The target is a bacterial SMI1/KNR4 family protein.

Target sequence: MDILTRYLEAYESVIRGPVDAEVADAILTRHGVSNGSYRSWLLASGGGPIGPDWYDGVEELQQSQEKFKEEKWNVAGFVIGWDGAGNPIVLSNGGKILIEDHNFGGIHELAESFDELLAANIR

Starting nanobody, numbered sequentially along the chain: QVQLQESGGGLVQAGGSLRLSCAASGTIVSINMMGWYRQAPGKEREFVAAITALGGTNYADSVKGRFTISRDNAKNTVYLQMNSLKPEDTAVYYCAVKARVGDGFDLEYYWGQGTQVTVSS

This is the structural model for those sequences.
Amino acid sequence: MDILTRYLEAYESVIRGPVDAEVADAILTRHGVSNGSYRSWLLASGGGPIGPDWYDGVEELQQSQEKFKEEKWNVAGFVIGWDGAGNPIVLSNGGKILIEDHNFGGIHELAESFDELLAANIR
Amino acid sequence: QVQLQESGGGLVQAGGSLRLSCAASGTIVSINMMGWYRQAPGKEREFVAAITALGGTNYADSVKGRFTISRDNAKNTVYLQMNSLKPEDTAVYYCAVKARVGDGFDLEYYWGQGTQVTVSS
Repeated sequence: MDILTRYLEAYESVIRGPVDAEVADAILTRHGVSNGSYRSWLLASGGGPIGPDWYDGVEELQQSQEKFKEEKWNVAGFVIGWDGAGNPIVLSNGGKILIEDHNFGGIHELAESFDELLAANIR
Repeated sequence: QVQLQESGGGLVQAGGSLRLSCAASGTIVSINMMGWYRQAPGKEREFVAAITALGGTNYADSVKGRFTISRDNAKNTVYLQMNSLKPEDTAVYYCAVKARVGDGFDLEYYWGQGTQVTVSS
């Protein structure tokens, strides 16, 4: 059973549910996002929690990019969510999942890849 | 609420080593990040090192290669191994934790009282 299927089974009651590929791809293409693992998760889940953090569905992604740019964070990439203290969680061009923490300072790696982020938070 | 208990500070000669510990206790749902900051007299508090829930580490440039952060999940404890200490490392070292303590997604920051590290030449 692949990682995404295991995630969906574990998080079924808290995720938003599947979304139309045309809607998701319009946003992802606009921002140059080609990460297949992230795309598959977005389509199947529609957004929701992964472990302790909340990740955007298609309804929030565009606004999150605008907020991210306006707040002038140092980390580079596509914002996929925000932690519970308002820090951006970012999918980098290299596929790593990063967070910039305003209080601790600095850019920190949450996972080496989106698949690893999912796998670490299934058990 | 979360309580942080720091230990391991003291006086050491340049080139020496110290190991700081910080134990987190209380009502904790999950610990998102643990780390260390320091503040020398008359200076702003600065980041030293942090470790994420998945074990990813980050260090200030001034301590890379000399300091090592680690955590013991069974004890909710973070450690800072400080080697090759220099007089410029003299500071109060603060433990910091970002954790979820309630039933929502809000994260709270907790800071220790600090432990003095003094490096003499």

All structures here are computed models of target and binder, and the binding outcomes are predictions drawn from them, not measurements.

## Round 1: A50→N

A50→N is predicted to render the binder far less potent. This CDR2 alanine only grazes target H108, and with asparagine the complex cannot be modeled reliably. There may be too little room for a larger, polar group. The starting design remains the parent, the best design so far, on which the next mutation is made.

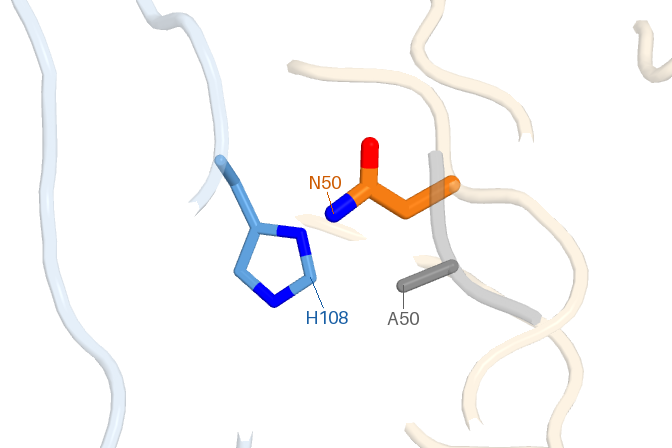
Binder A50→N beside target H108, with the old side chain gray, the new one orange and the target blue. In every panel, a dashed line is a polar contact in that particular model; a bond that most other predictions lack is treated as absent in the text.

## Round 2: K98→I

By the model's reckoning, the K98→I variant is a much weaker binder than the parent. The CDR3 lysine forms salt bridges with target D83 and D101, while the variant finds no convincing binding mode. Isoleucine probably leaves those carboxylates against a hydrocarbon with nothing to balance their charge. K98 stays.

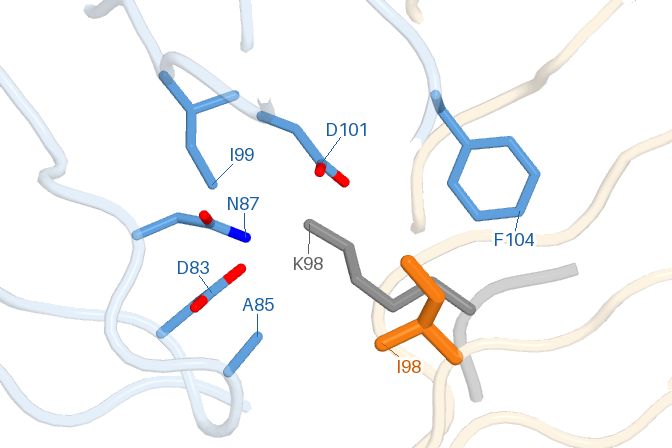
Binder K98→I among target D83, N87, D101 and F104.

## Round 3: M33→F

M33→F in CDR1 sends predicted binding sharply down from the parent. Methionine lies against target F104 and H108; with phenylalanine, the binder's placement becomes uncertain. A flexible chain can presumably mold itself to those rings in a way that another rigid ring cannot. M33 is kept.

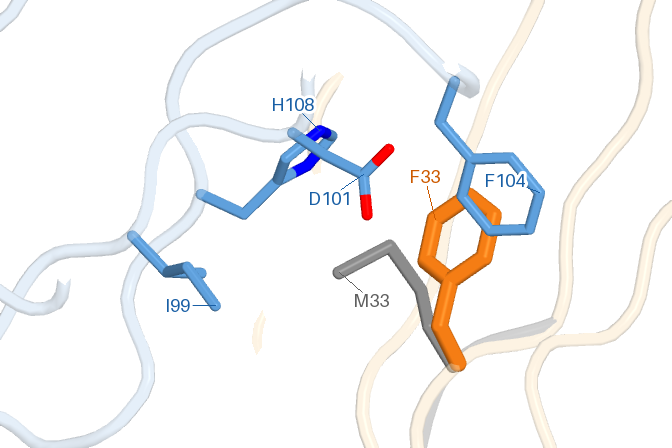
Binder M33→F, overlaid on the parent's pose, near target I99, D101, F104 and H108.

## Round 4: G56→Y and N58→T

With G56→Y and N58→T installed in CDR2, the nanobody is expected to prove a superior binder. Where glycine only brushed target E109, tyrosine spreads across E109, L110, A111 and E116 and hydrogen bonds to E116. Threonine keeps the asparagine's contact with target H108 and adds a hydrogen bond, while binder L54 now also reaches target E116.

The added surface and polar pairing plausibly both help, but the credit cannot be divided between the mutations. The double mutant becomes the parent.

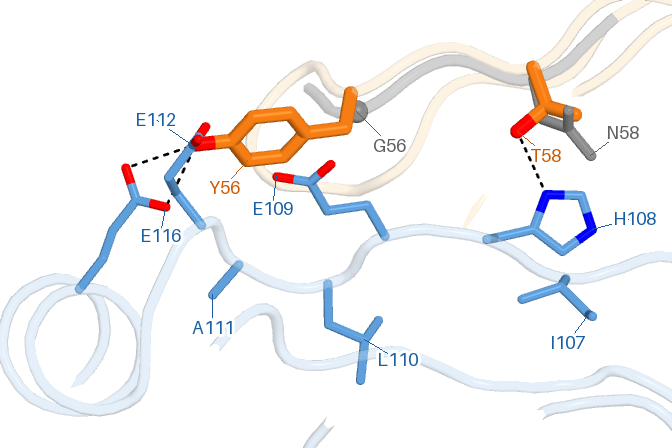
Binder G56→Y and N58→T along target residues I107 to E112 and E116.

## Round 5: L54→V

L54→V renders the binder less potent in the prediction. From CDR2, leucine touches target A111, E116 and A120, whereas valine retains only A120. Both are hydrophobic, so the likely problem is that the shorter side chain cannot span this patch of strand and helix. The parent keeps L54.

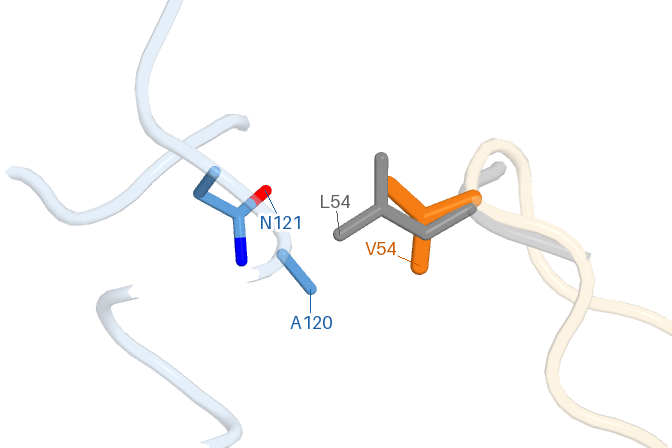
Binder L54→V near target A120 and N121, with the parent overlaid on the variant's pose.

## Round 6: Y56→F

The model rates the Y56→F variant a far weaker binder than the parent. The mutation removes only the hydroxyl through which this CDR2 tyrosine hydrogen bonds to target E116. That points to an important bond, although the variant's structure is too uncertain to show whether the ring still covers target E109 to A111. Y56 stays.

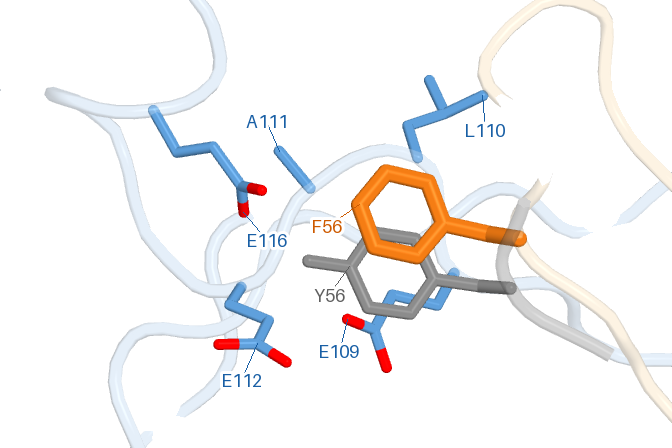
Binder Y56→F beside target E109 to E112 and E116.

## Round 7: T58→Y and Y109→R

With T58→Y in CDR2 and Y109→R in CDR3, computed binding is far down on the parent. T58 hydrogen bonds to target H108, and Y109 nestles among target A85, D101, N103 and F104, hydrogen bonding to N87 and D101. The variant has no trustworthy placement. Arginine may be a poor substitute for that fitted ring even near an aspartate, but either mutation could be responsible, and both are dropped.

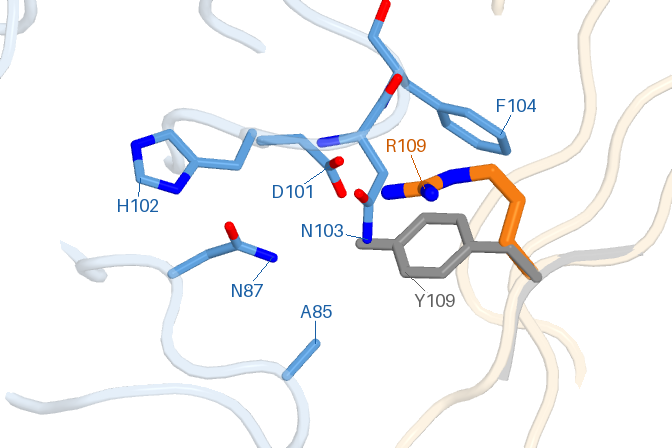
Binder Y109→R, overlaid on the parent's pose, among target A85, N87, D101, N103 and F104.

## Round 8: Y56→W

With Y56→W in place, the nanobody is predicted to be an inferior binder. Tryptophan lies over target L110, A111 and E112 and hydrogen bonds to the L110 backbone, but gives up tyrosine's hold on E109 and E116. Binder L54 also loses target A111 and E116, while framework F47 picks up target G105. The new interactions seem to compensate only partly, and tyrosine is retained.

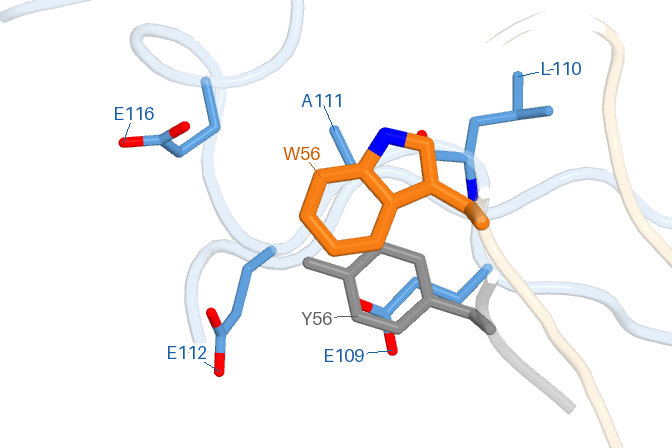
Binder Y56→W against target E109, L110, A111, E112 and E116.

## Round 9: R100→G

R100→G is predicted to make the binder more potent. The CDR3 arginine hardly meets target P52, glycine makes no persistent contact, and binder F105 loses touch with target W54, so the contacts do not explain the gain. Glycine may let the loop adopt a less strained shape. This variant is the new parent.

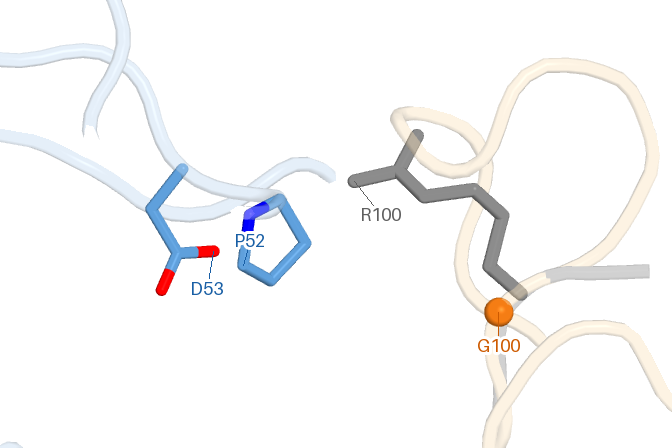
Binder R100→G near target P52 and D53.

## Round 10: Y56→F

By the model's reckoning, Y56→F on the new parent gives a much weaker binder. This time the contacts can be read: phenylalanine covers the same target residues as tyrosine, E109 to E112 and E116, but lacks the hydrogen bond to E116. Binder T52 also loses its bond to the target E109 backbone, and binder L54 its contact with target E116. The hydroxyl appears to hold much of CDR2 in register, and it stays.

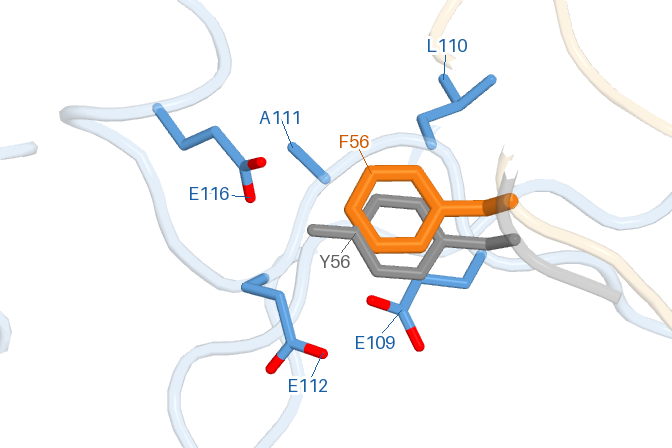
Binder Y56→F with target E109 to E112 and E116.

## Round 11: L107→Y

L107→Y in CDR3 takes predicted binding up from the parent. Leucine rests on target D83, G84 and A85. Tyrosine keeps D83 and A85, lets go of G84 and hydrogen bonds to target D53; elsewhere, binder A50 settles against target F104. The ring probably preserves enough packing while carrying a donor out to a carboxylate that leucine cannot engage. Y107 is carried forward.

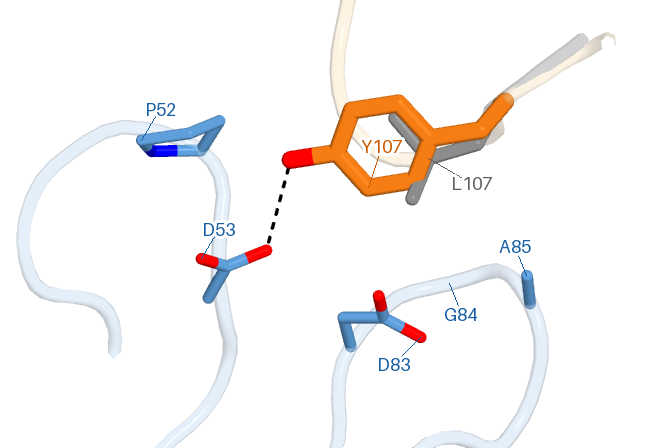
Binder L107→Y among target P52, D53, D83, G84 and A85.

## Round 12: V97→Q

With V97→Q installed, the binder is expected to prove inferior to the parent. At the base of CDR3, either residue makes only glancing contact with target F104, so the interface offers no explanation. The β-branched valine may be better at supporting the strand that leads into the loop. V97 remains.

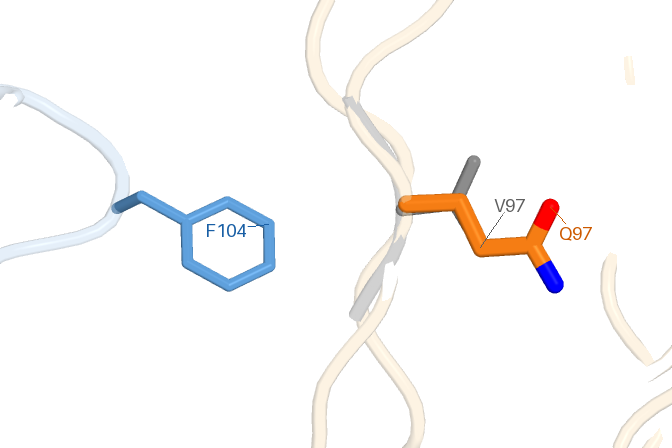
Binder V97→Q near target F104.

## Round 13: G35→F

G35→F leaves the binder far less potent in the model. This CDR1 glycine scarcely touches target F104. Phenylalanine does contact that ring, as binder W111 now does, but binder M33 and A50 both lose it. The space above the glycine is probably part of the pocket for target F104, and filling it would disturb the fit. G35 is kept.

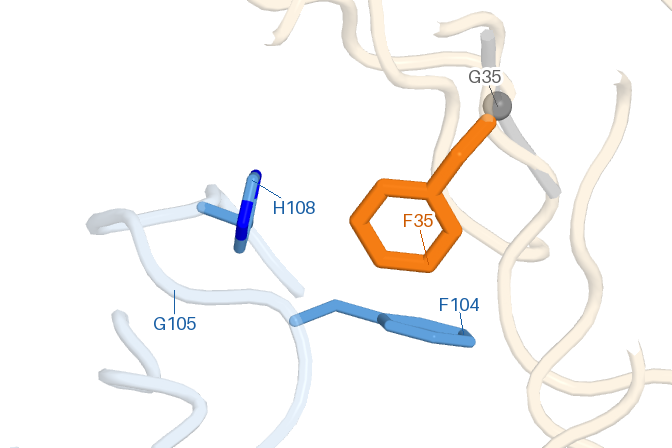
Binder G35→F beside target F104, G105 and H108.

## Round 14: F105→R

The F105→R variant is computed to be about as good a binder as the parent. In CDR3, phenylalanine leans on target P49 and P52, whereas arginine lies against target W54. One peripheral contact seems to substitute for another, suggesting that an aromatic ring is not essential here. With no clear gain, the parent keeps F105.

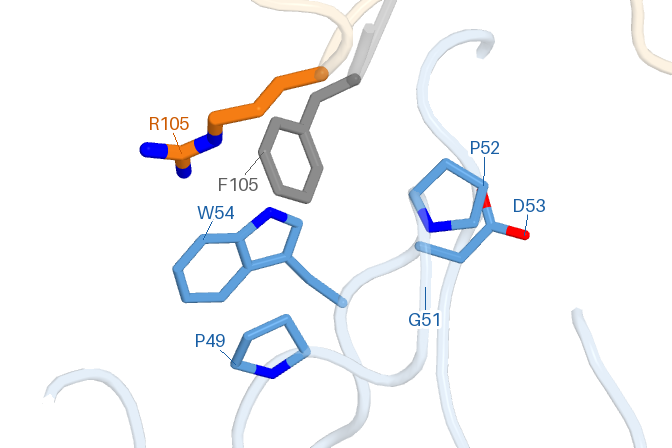
Binder F105→R near target P49, P52, D53 and W54.

## Round 15: D106→G

D106→G leaves predicted binding about flat against the parent. Aspartate and glycine alike just skim target G84 from CDR3, so the side chain and its charge appear to contribute little. The parent is unchanged.

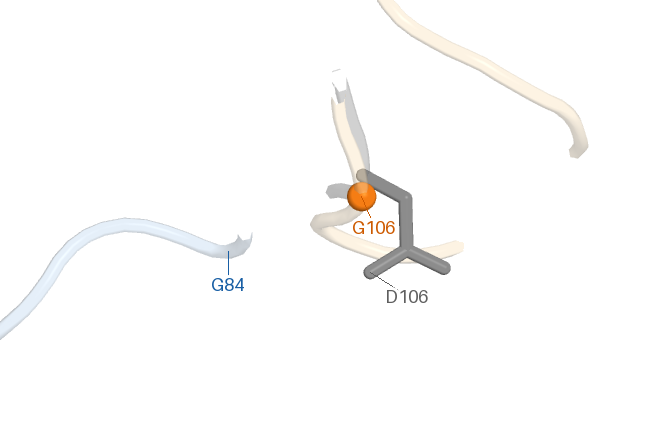
Binder D106→G beside target G84.

## Round 16: T52→F

With T52→F in CDR2, the nanobody is expected to be a markedly inferior binder. Threonine hydrogen bonds to the backbone of target E109, and the variant yields no dependable complex. So close to the target strand, a bulky ring would likely both disrupt that bond and crowd the interface. T52 stays.

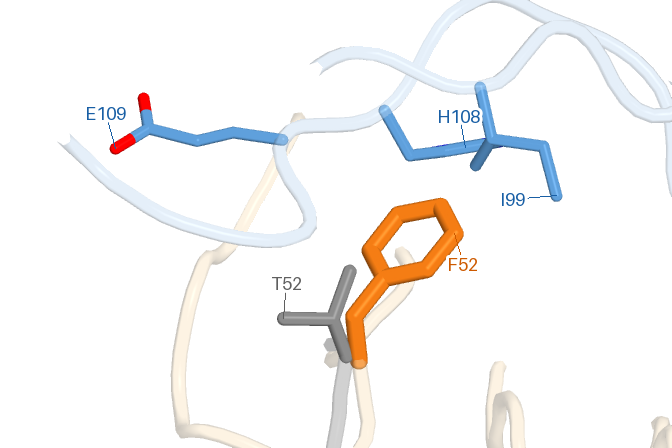
Binder T52→F, overlaid on the parent's pose, near target I99, H108 and E109.

## Round 17: L54→V

L54→V, now on the parent carrying G100 and Y107, is predicted to render the binder far less potent. Valine again keeps target A120 while losing A111 and E116, and here binder Y56 also loses its packing against target E116. This suggests that L54 and Y56 brace each other on the target helix. Leucine is retained.

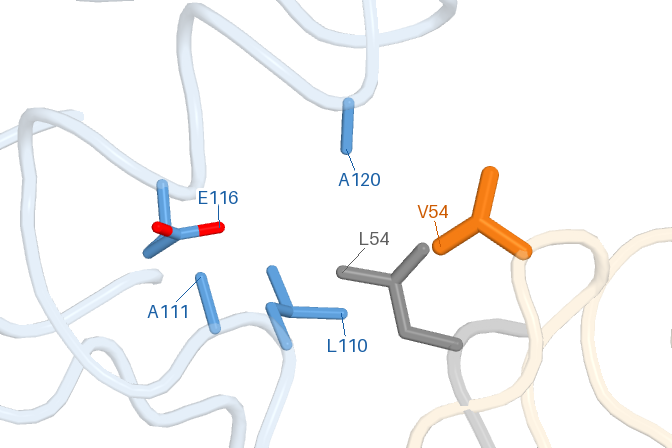
Binder L54→V among target L110, A111, E116 and A120.

## Round 18: T58→Y and A96→L

By the model's reckoning, the variant with T58→Y and A96→L is a weaker binder than the parent. In CDR2, tyrosine still touches target H108 but lacks threonine's hydrogen bond. In CDR3, leucine adds target N103 to alanine's contact with F104.

Binder Y37 gains packing and a backbone hydrogen bond at target N103, and binder F105 reaches target D53. Against that, binder F47 loses target H108 and binder Y56 loses target E112. The losses may outweigh the gains, though neither mutation is tested alone. Both are dropped.

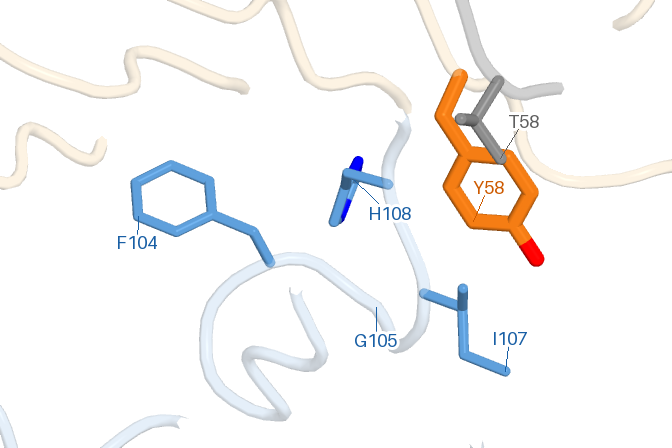
Binder T58→Y near target F104, G105, I107 and H108.

## The resulting design

The best design is the one from round 11, carrying G56→Y, N58→T, R100→G and L107→Y. It is predicted to bind far better than the starting nanobody, and its interface is modeled with confidence.

Final sequence: QVQLQESGGGLVQAGGSLRLSCAASGTIVSINMMGWYRQAPGKEREFVAAITALGYTTYADSVKGRFTISRDNAKNTVYLQMNSLKPEDTAVYYCAVKAGVGDGFDYEYYWGQGTQVTVSS

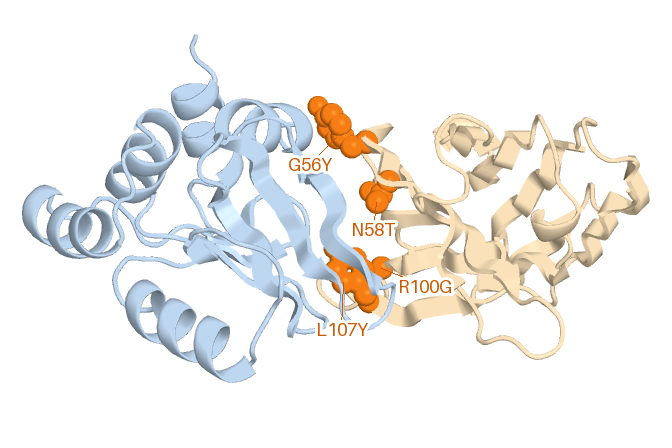
The final complex, with the target pale blue, the binder pale orange and the side chains changed from the start as orange spheres.

## What this target wants

The predictions favor a binder that makes room for target F104 and surrounds it, here with M33, Y37, A50, A96, K98 and Y109. They prefer a flexible methionine at binder position 33 and small residues at 35 and 50.

They also favor well-placed partners for the target's carboxylates. Binder K98 supplies a positive charge for D83 and D101, while tyrosines at binder positions 56, 107 and 109 combine ring packing with hydrogen bonds to target E116, D53 and D101, respectively. Along the target strand from H108 to A111 and the neighboring helix, the preferred CDR2 has small hydrogen-bonding threonines at 52 and 58 and the full reach of leucine at 54. In CDR3, glycine is favored over arginine at 100 for reasons the contacts leave open, and 105 and 106 tolerate the substitutions tried.

On the binder, the predictions argue against bulky rings at 33, 35 and 52, amides at 50 and 97, a shorter side chain at 54, and removing either the charge at 98 or the hydroxyl at 56. Extra contacts are a poor trade in these models when they displace the ones around target F104, H108 and E116.